Changing a nanobody against bacterial riboflavin kinase

The target is bacterial riboflavin kinase: MKFSAHVISGTGKGKKLGFPTLNLEMSEVPEIEEGVYSCFARLGKGGIRVPAVMHFGSRPTLGTEPSCEVHILDHKIALPPQYLTVELADKIRDIRDFGTSEKLAEQLGKDTEAARAMLCVSC

The starting nanobody, numbered sequentially like the target, is: QVQLVESGGGLVQAEGSLRLSCLVSGDFYFYGAMGWYRQAPGKQREFVARISYFGDPEYADSVRGRFTISKDNSKKTLYLQMGSLQPEDTAVYYCRLGIVNSYWGQGTQVTVSS

Folding the sequences together gives this model.
Amino acid sequence: MKFSAHVISGTGKGKKLGFPTLNLEMSEVPEIEEGVYSCFARLGKGGIRVPAVMHFGSRPTLGTEPSCEVHILDHKIALPPQYLTVELADKIRDIRDFGTSEKLAEQLGKDTEAARAMLCVSC
Amino acid sequence: QVQLVESGGGLVQAEGSLRLSCLVSGDFYFYGAMGWYRQAPGKQREFVARISYFGDPEYADSVRGRFTISKDNSKKTLYLQMGSLQPEDTAVYYCRLGIVNSYWGQGTQVTVSS
């Protein structure tokens, strides 16, 4: 499954946990289950295709409203693109409350390693 | 290509137990979420249990406390331990790999007699 969505302003909470994200316009995300997904992201028109993790839904640990956020793996984004093309690979896990932001950050690290494995980044 | 082969179904008395297995074979990538679904005659296929990449389970309310989903990554096998079986659990049980782009097994028949 592949879709495109505009990048919008976010809260910055993922960045404070060491996992900066690109927030997507929710109305442009297809009807899928909430969850954490491995995916590839293409940064704007004609941009590079990079491995990523997509968080679709709320973050109960942080008490946030539902959002769609994409964390790019192994690449630094100097200038956010106007839109992102997402190629969903599969669901890693459901959304959970981890109790503390420290435990959430630990899980976000595990999510990136799961995505590397599922996307065969090192193959 | 990814292939899923279920086994362990059969005929069992009410209150009995069965253990289903799903052997995953195929290509070169690691697997995401996996699950079990079931379909009784004349009914739609329904969710039974799911296990995340990390091994965290989720269950349908109708089976919670009676069924246990697990996996063994070294054997590429997904399990469903079914206990306290009731006639209502009679169905073909299907293994599912993935949520976005799903692979399905052929199914294994579970029949619970009263």

All structures and binding effects here come from computation, and none has been measured.

Does changing the binder's F to M at position 30 and G to H at position 98 make it stick better? No, predicted binding is much worse. Binder F30 rests on target helix residues A117 and M118, while G98 grazes target D90. The mutant cannot be placed reliably, and neither change can be singled out. The starting design stays.

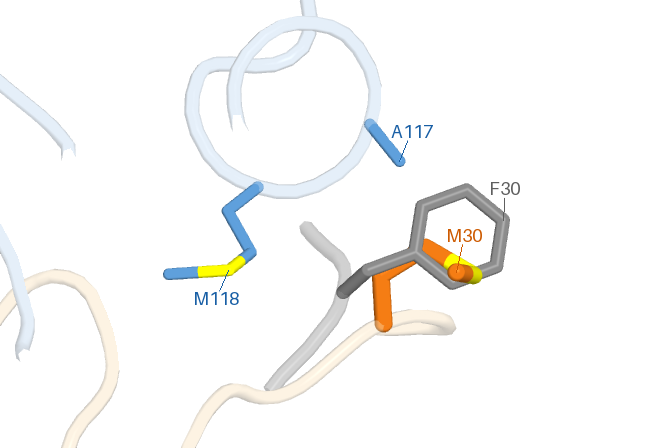
F to M at position 30 is shown near target A117 and M118, with the old side chain gray, the new one orange and target residues blue. These views use one predicted model apiece and draw its polar contacts as dashes; some don't hold up in repeat predictions, and the text doesn't count them.

How would affinity compare with only V to H at position 100? It is predicted to be far lower. Binder V100 nestles against target Y37, L88, A89 and D90, and its backbone hydrogen-bonds to D90. No dependable pose emerges with histidine, which may be too large and polar for this patch.

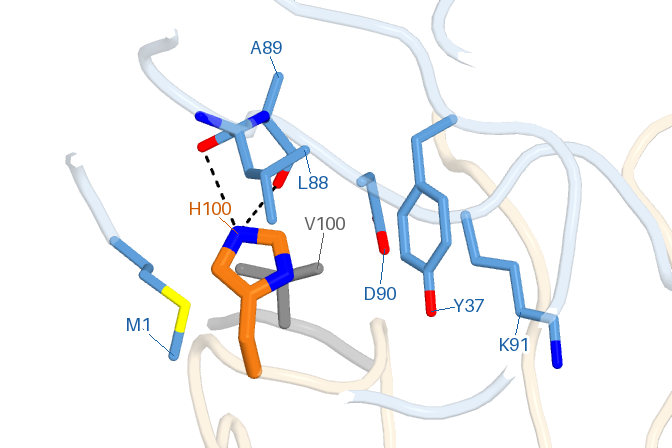
V to H at position 100 is shown among target Y37, L88, A89 and D90.

Does F to G at position 54 count as a gain in binding? No, it is a large predicted loss. The binder's ring lies against target I92, R93, K110 and A114, spanning a strand and a helix. Glycine has no side chain to fill that space, which probably explains why the mutant finds no convincing fit.

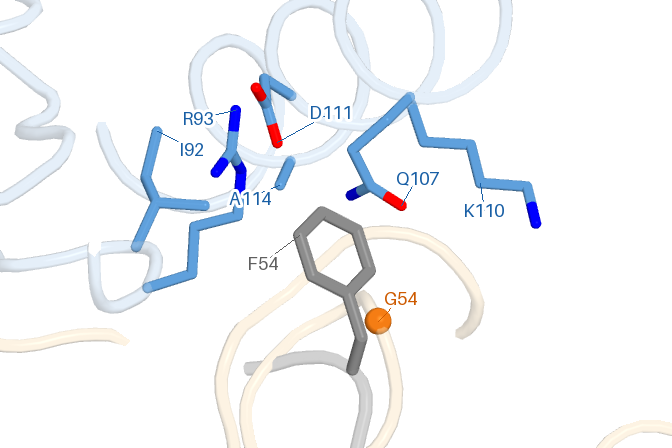
F to G at position 54 is shown with target I92, R93, K110 and A114.

Up, down or flat: where does D to G at position 56 send binding? Sharply down, in the prediction. Binder D56 forms a salt bridge with target R96. Without the carboxylate the binder's placement is uncertain, suggesting that this charge pair matters, though glycine may also loosen the loop.

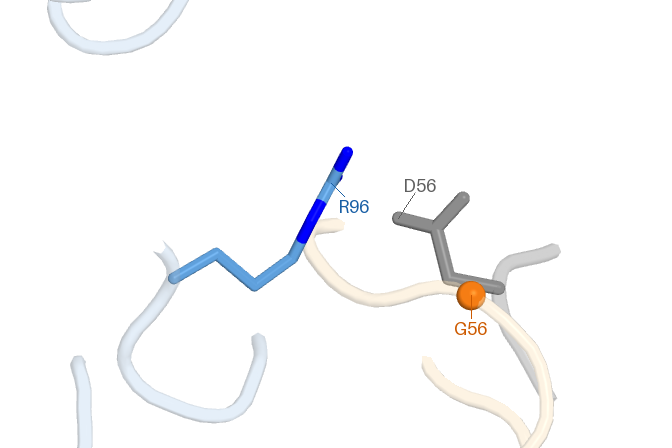
D to G at position 56 is overlaid on the earlier pose beside target R96.

Are G to V at position 32 and F to Q at position 54 likely to strengthen binding? No, they are expected to weaken it greatly, and no reliable complex emerges. Binder G32 only brushes target K91 and M118. Valine could crowd that spot, and polar glutamine may poorly replace the binder's F54 ring, but the effects cannot be separated.

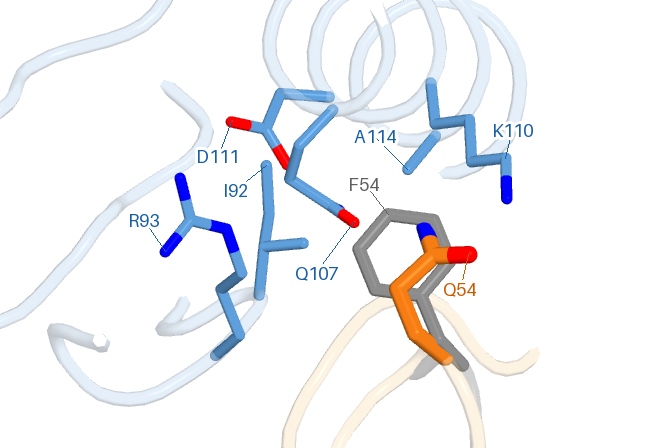
F to Q at position 54 is overlaid on the earlier pose near target I92, R93, K110 and A114.

Do F to Y at position 30 and Y to F at position 53 help the binder stick? No, modelled binding is worse, with an uncertain pose. Binder Y53 lies against target I92, A114 and M118 and shares a backbone hydrogen bond with I92. It loses a hydroxyl while binder position 30, also beside target M118, gains one. Either could be responsible.

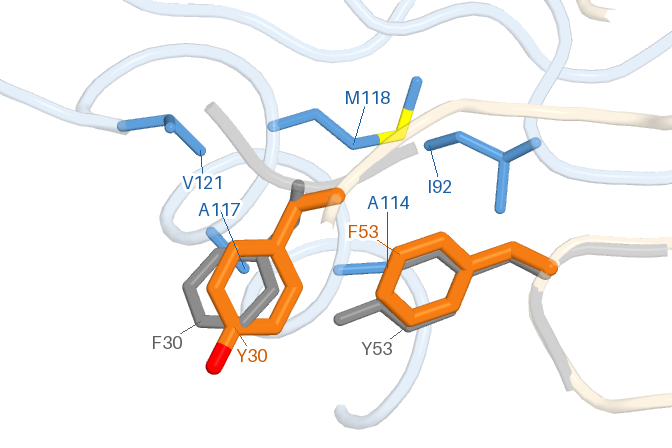
Y to F at position 53 and F to Y at position 30 are shown with target I92, A114, A117 and M118.

Imagine A to L at position 33 with S to D at position 52: how would affinity compare? It is predicted to be much higher. Binder L33 keeps the backbone hydrogen bond with target K91 and adds packing against it, plausibly along lysine's hydrocarbon stem. Binder D52 leans on target R93 as serine does, and its negative charge may suit that arginine, although no salt bridge appears. Both changes carry forward into the best design so far.

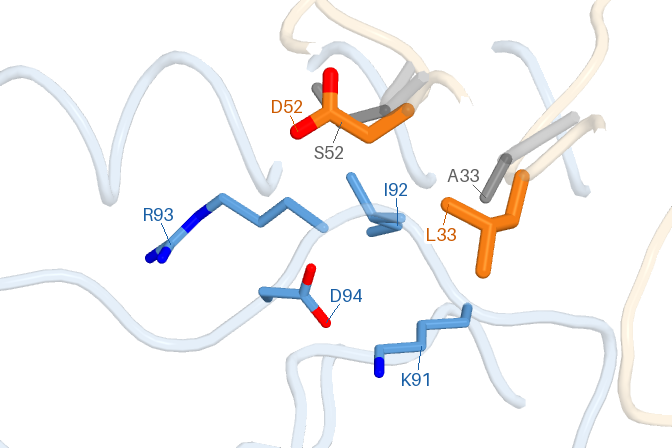
S to D at position 52 and A to L at position 33 are shown along target K91, I92, R93 and D94.

Do D to F at position 52 and Y to M at position 53 bring a gain? No, computed binding falls steeply, and the mutant has no trustworthy placement. The binder gives up a negative charge beside target R93 and a ring against target I92, A114 and M118. Both losses may contribute.

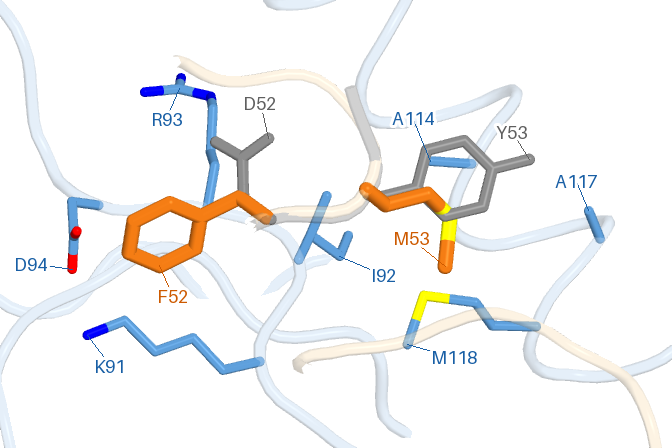
Y to M at position 53 and D to F at position 52 are overlaid on the earlier pose near target I92, R93, A114 and M118.

Is binding up, down or flat with I to L at position 99? It is predicted to be roughly flat. Both binder residues touch target E33 and K91 and hydrogen-bond through the backbone to target D90, so these similar hydrophobic side chains seem interchangeable. The best design so far keeps I99.

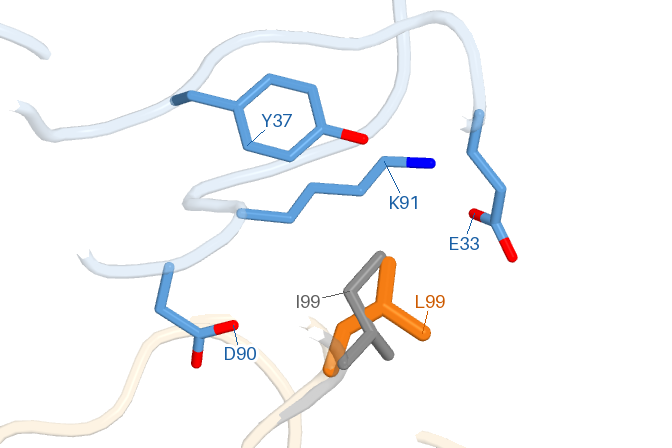
I to L at position 99 is shown with target E33, Y37, D90 and K91.

Is D to S at position 52 likely to strengthen binding? No, this reversal is expected to weaken it. Serine still sits against target R93, and binder N101 even gains a backbone hydrogen bond to target D90. With binder L33 unchanged, this mutant isolates a benefit from aspartate, probably electrostatic.

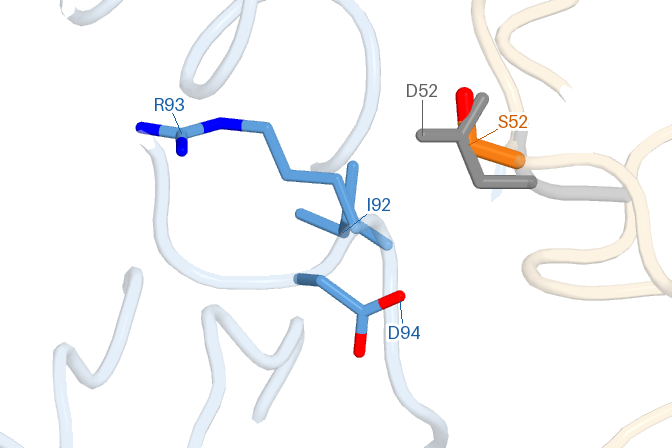
D to S at position 52 is shown beside target I92, R93 and D94.

Does the binder hold on better with I to F at position 99 and N to F at position 101? No, predicted binding is far worse. Binder F99 retains the contacts with target E33, D90 and K91. Binder position 101 still skims target M1, L88 and A89, losing only a faint touch on D90. The contacts do not explain so large a drop.

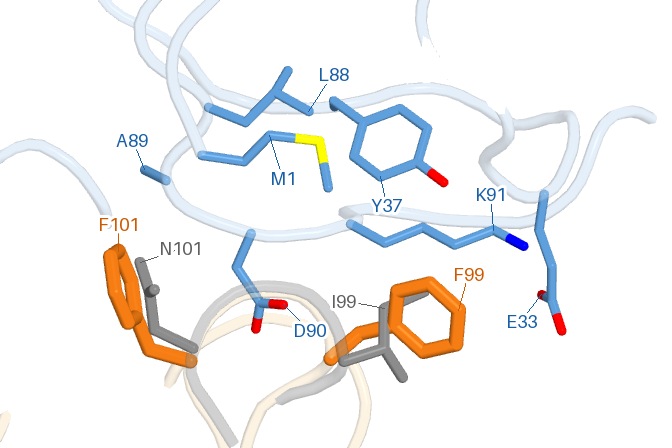
I to F at position 99 and N to F at position 101 are shown with target M1, E33, L88, D90 and K91.

What happens to affinity with D to S at position 52 and F to L at position 54? The computed affinity is much lower. Binder S52 still meets target R93, but L54 merely grazes target Q107 and K110. Binder L33 and Y53 lose their backbone bonds with target K91 and I92, while binder F28 and Y31 pick up contacts, suggesting a shifted fit. Serine alone costs less, so losing the ring probably adds to the damage.

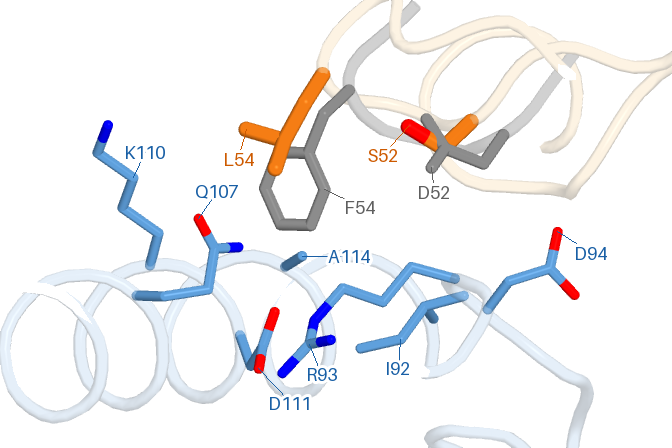
F to L at position 54 and D to S at position 52 are shown with target I92, R93, Q107 and K110.

Should F to K at position 30 be considered a gain? Yes, predicted binding improves. The binder trades packing against target A117 and M118 for glancing contact with D90 and M118, and binder Y29 now settles against target C120. The benefit may come from that loop adjustment or from a positive charge near target D90. Binder K30 joins L33 and D52 in the best design so far.

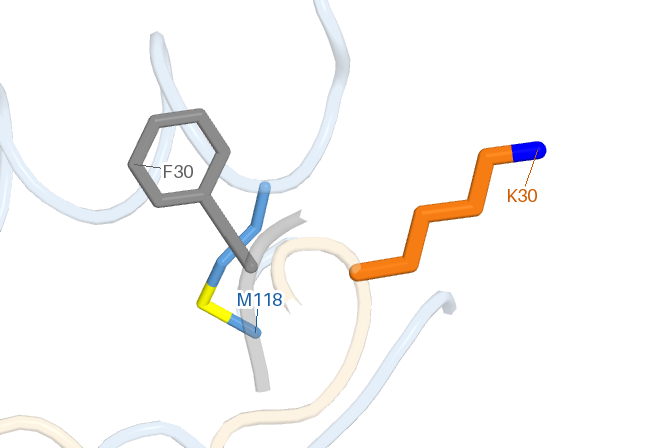
F to K at position 30 is shown near target M118, with the old binder overlaid on the new pose.

Up, down or flat: what do F to Y at position 54 and G to R at position 98 do? Modelled binding goes down. Binder Y54 adds hydrogen bonds to target Q107, K110 and D111 but leaves A114. Binder R98 presses against target D90, while binder V100 gains target M1 and loses A89 and D90, including the hydrogen bond. The new polar contacts apparently cannot make up for these losses.

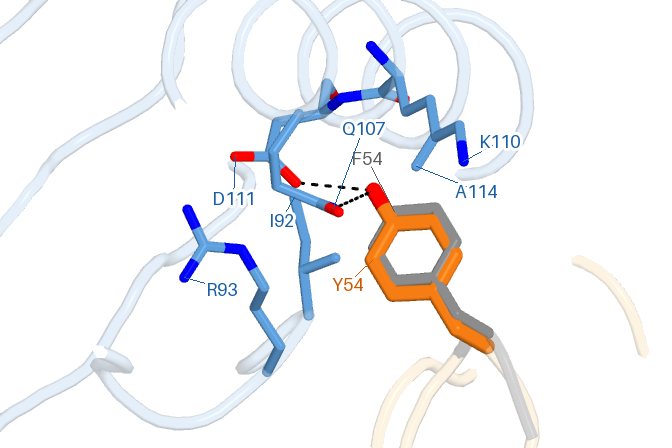
F to Y at position 54 is shown among target I92, R93, Q107, K110 and D111.

Is G to H at position 98 alone likely to tighten binding? No, it is predicted to weaken it greatly. Where glycine skims target D90, histidine adds only faint contacts with target E33 and K91. Binder V100 again reaches target M1 and loses its bond to D90, suggesting that bulk here displaces the loop.

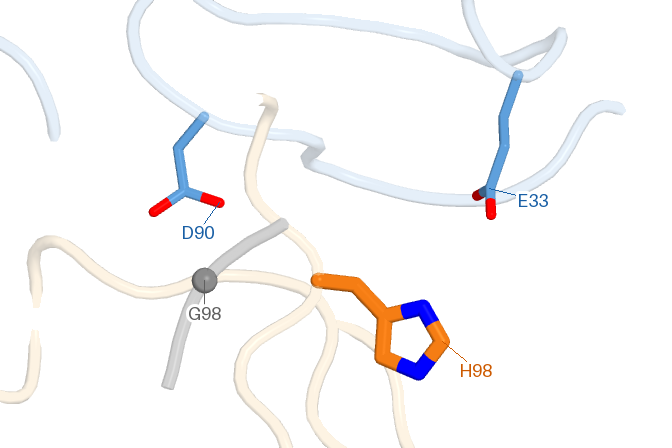
G to H at position 98 is shown beside target E33 and D90.

Do K to W at position 30 and L to R at position 33 improve the binder's grip? No, computed binding is much worse. Binder W30 finds no lasting contact. Binder R33 keeps its backbone bonds and forms a salt bridge with target E33, but binder R50 loses its own bridge to that residue. Leucine's packing against target K91 also gives way to a like charge, which may repel it.

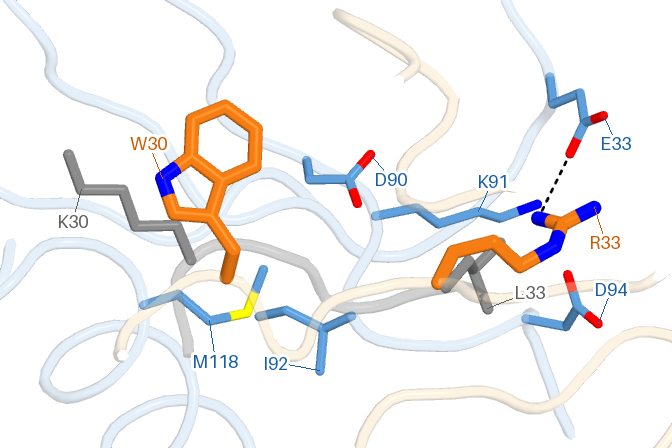
L to R at position 33 and K to W at position 30 are shown with target E33, D90, K91 and M118.

How would affinity compare with G to M at position 98 and N to I at position 101? It is expected to be far lower. Binder M98 gains packing against target K91, while position 101 loses its light touch on target M1. Binder I99 and V100 both lose their backbone bonds to target D90, and binder Y29 leaves target C120. Crowding at position 98 is again plausible, though not isolated here.

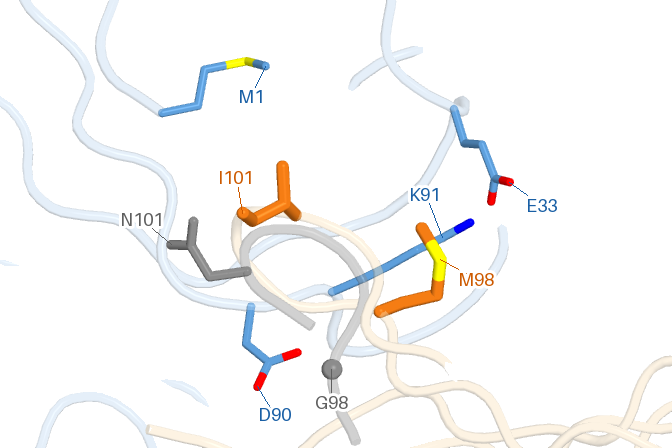
G to M at position 98 and N to I at position 101 are shown with target M1, E33, D90 and K91.

The best design overall carries F to K at position 30, A to L at position 33 and S to D at position 52. It is predicted to bind far better than the starting design, with a confidently modelled interface.

Its sequence is: QVQLVESGGGLVQAEGSLRLSCLVSGDFYKYGLMGWYRQAPGKQREFVARIDYFGDPEYADSVRGRFTISKDNSKKTLYLQMGSLQPEDTAVYYCRLGIVNSYWGQGTQVTVSS

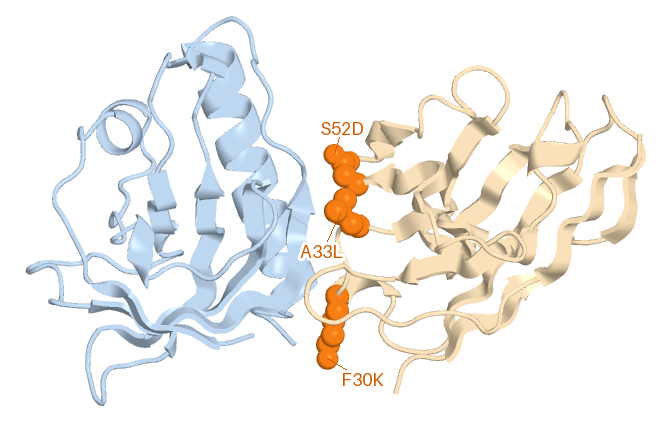
The final complex shows the target in pale blue, the binder in pale orange and the side chains that differ from the start as orange spheres.

The predictions favor a binder whose backbone, at positions 32, 33, 53, 99 and 100, hydrogen-bonds to the target strand from D90 to I92. Around it they favor hydrophobic packing: binder L33 and isoleucine or leucine at 99 against target K91, compact V100 against target Y37 and L88, and aromatic Y53 and F54 between the target's strand and helix. Aspartates at binder positions 52 and 56 suit target R93 and R96, and lysine beats phenylalanine at 30. Binder R50 pairs with target E33 and D94, though no mutant tests it.

The predictions argue against enlarging binder G98, putting histidine at 100, or removing the ring at 54 or either aspartate. Paired changes also cast doubt on a positive charge at binder position 33. Above all, they favor preserving the backbone bonds to the target strand over adding side-chain contacts at their expense.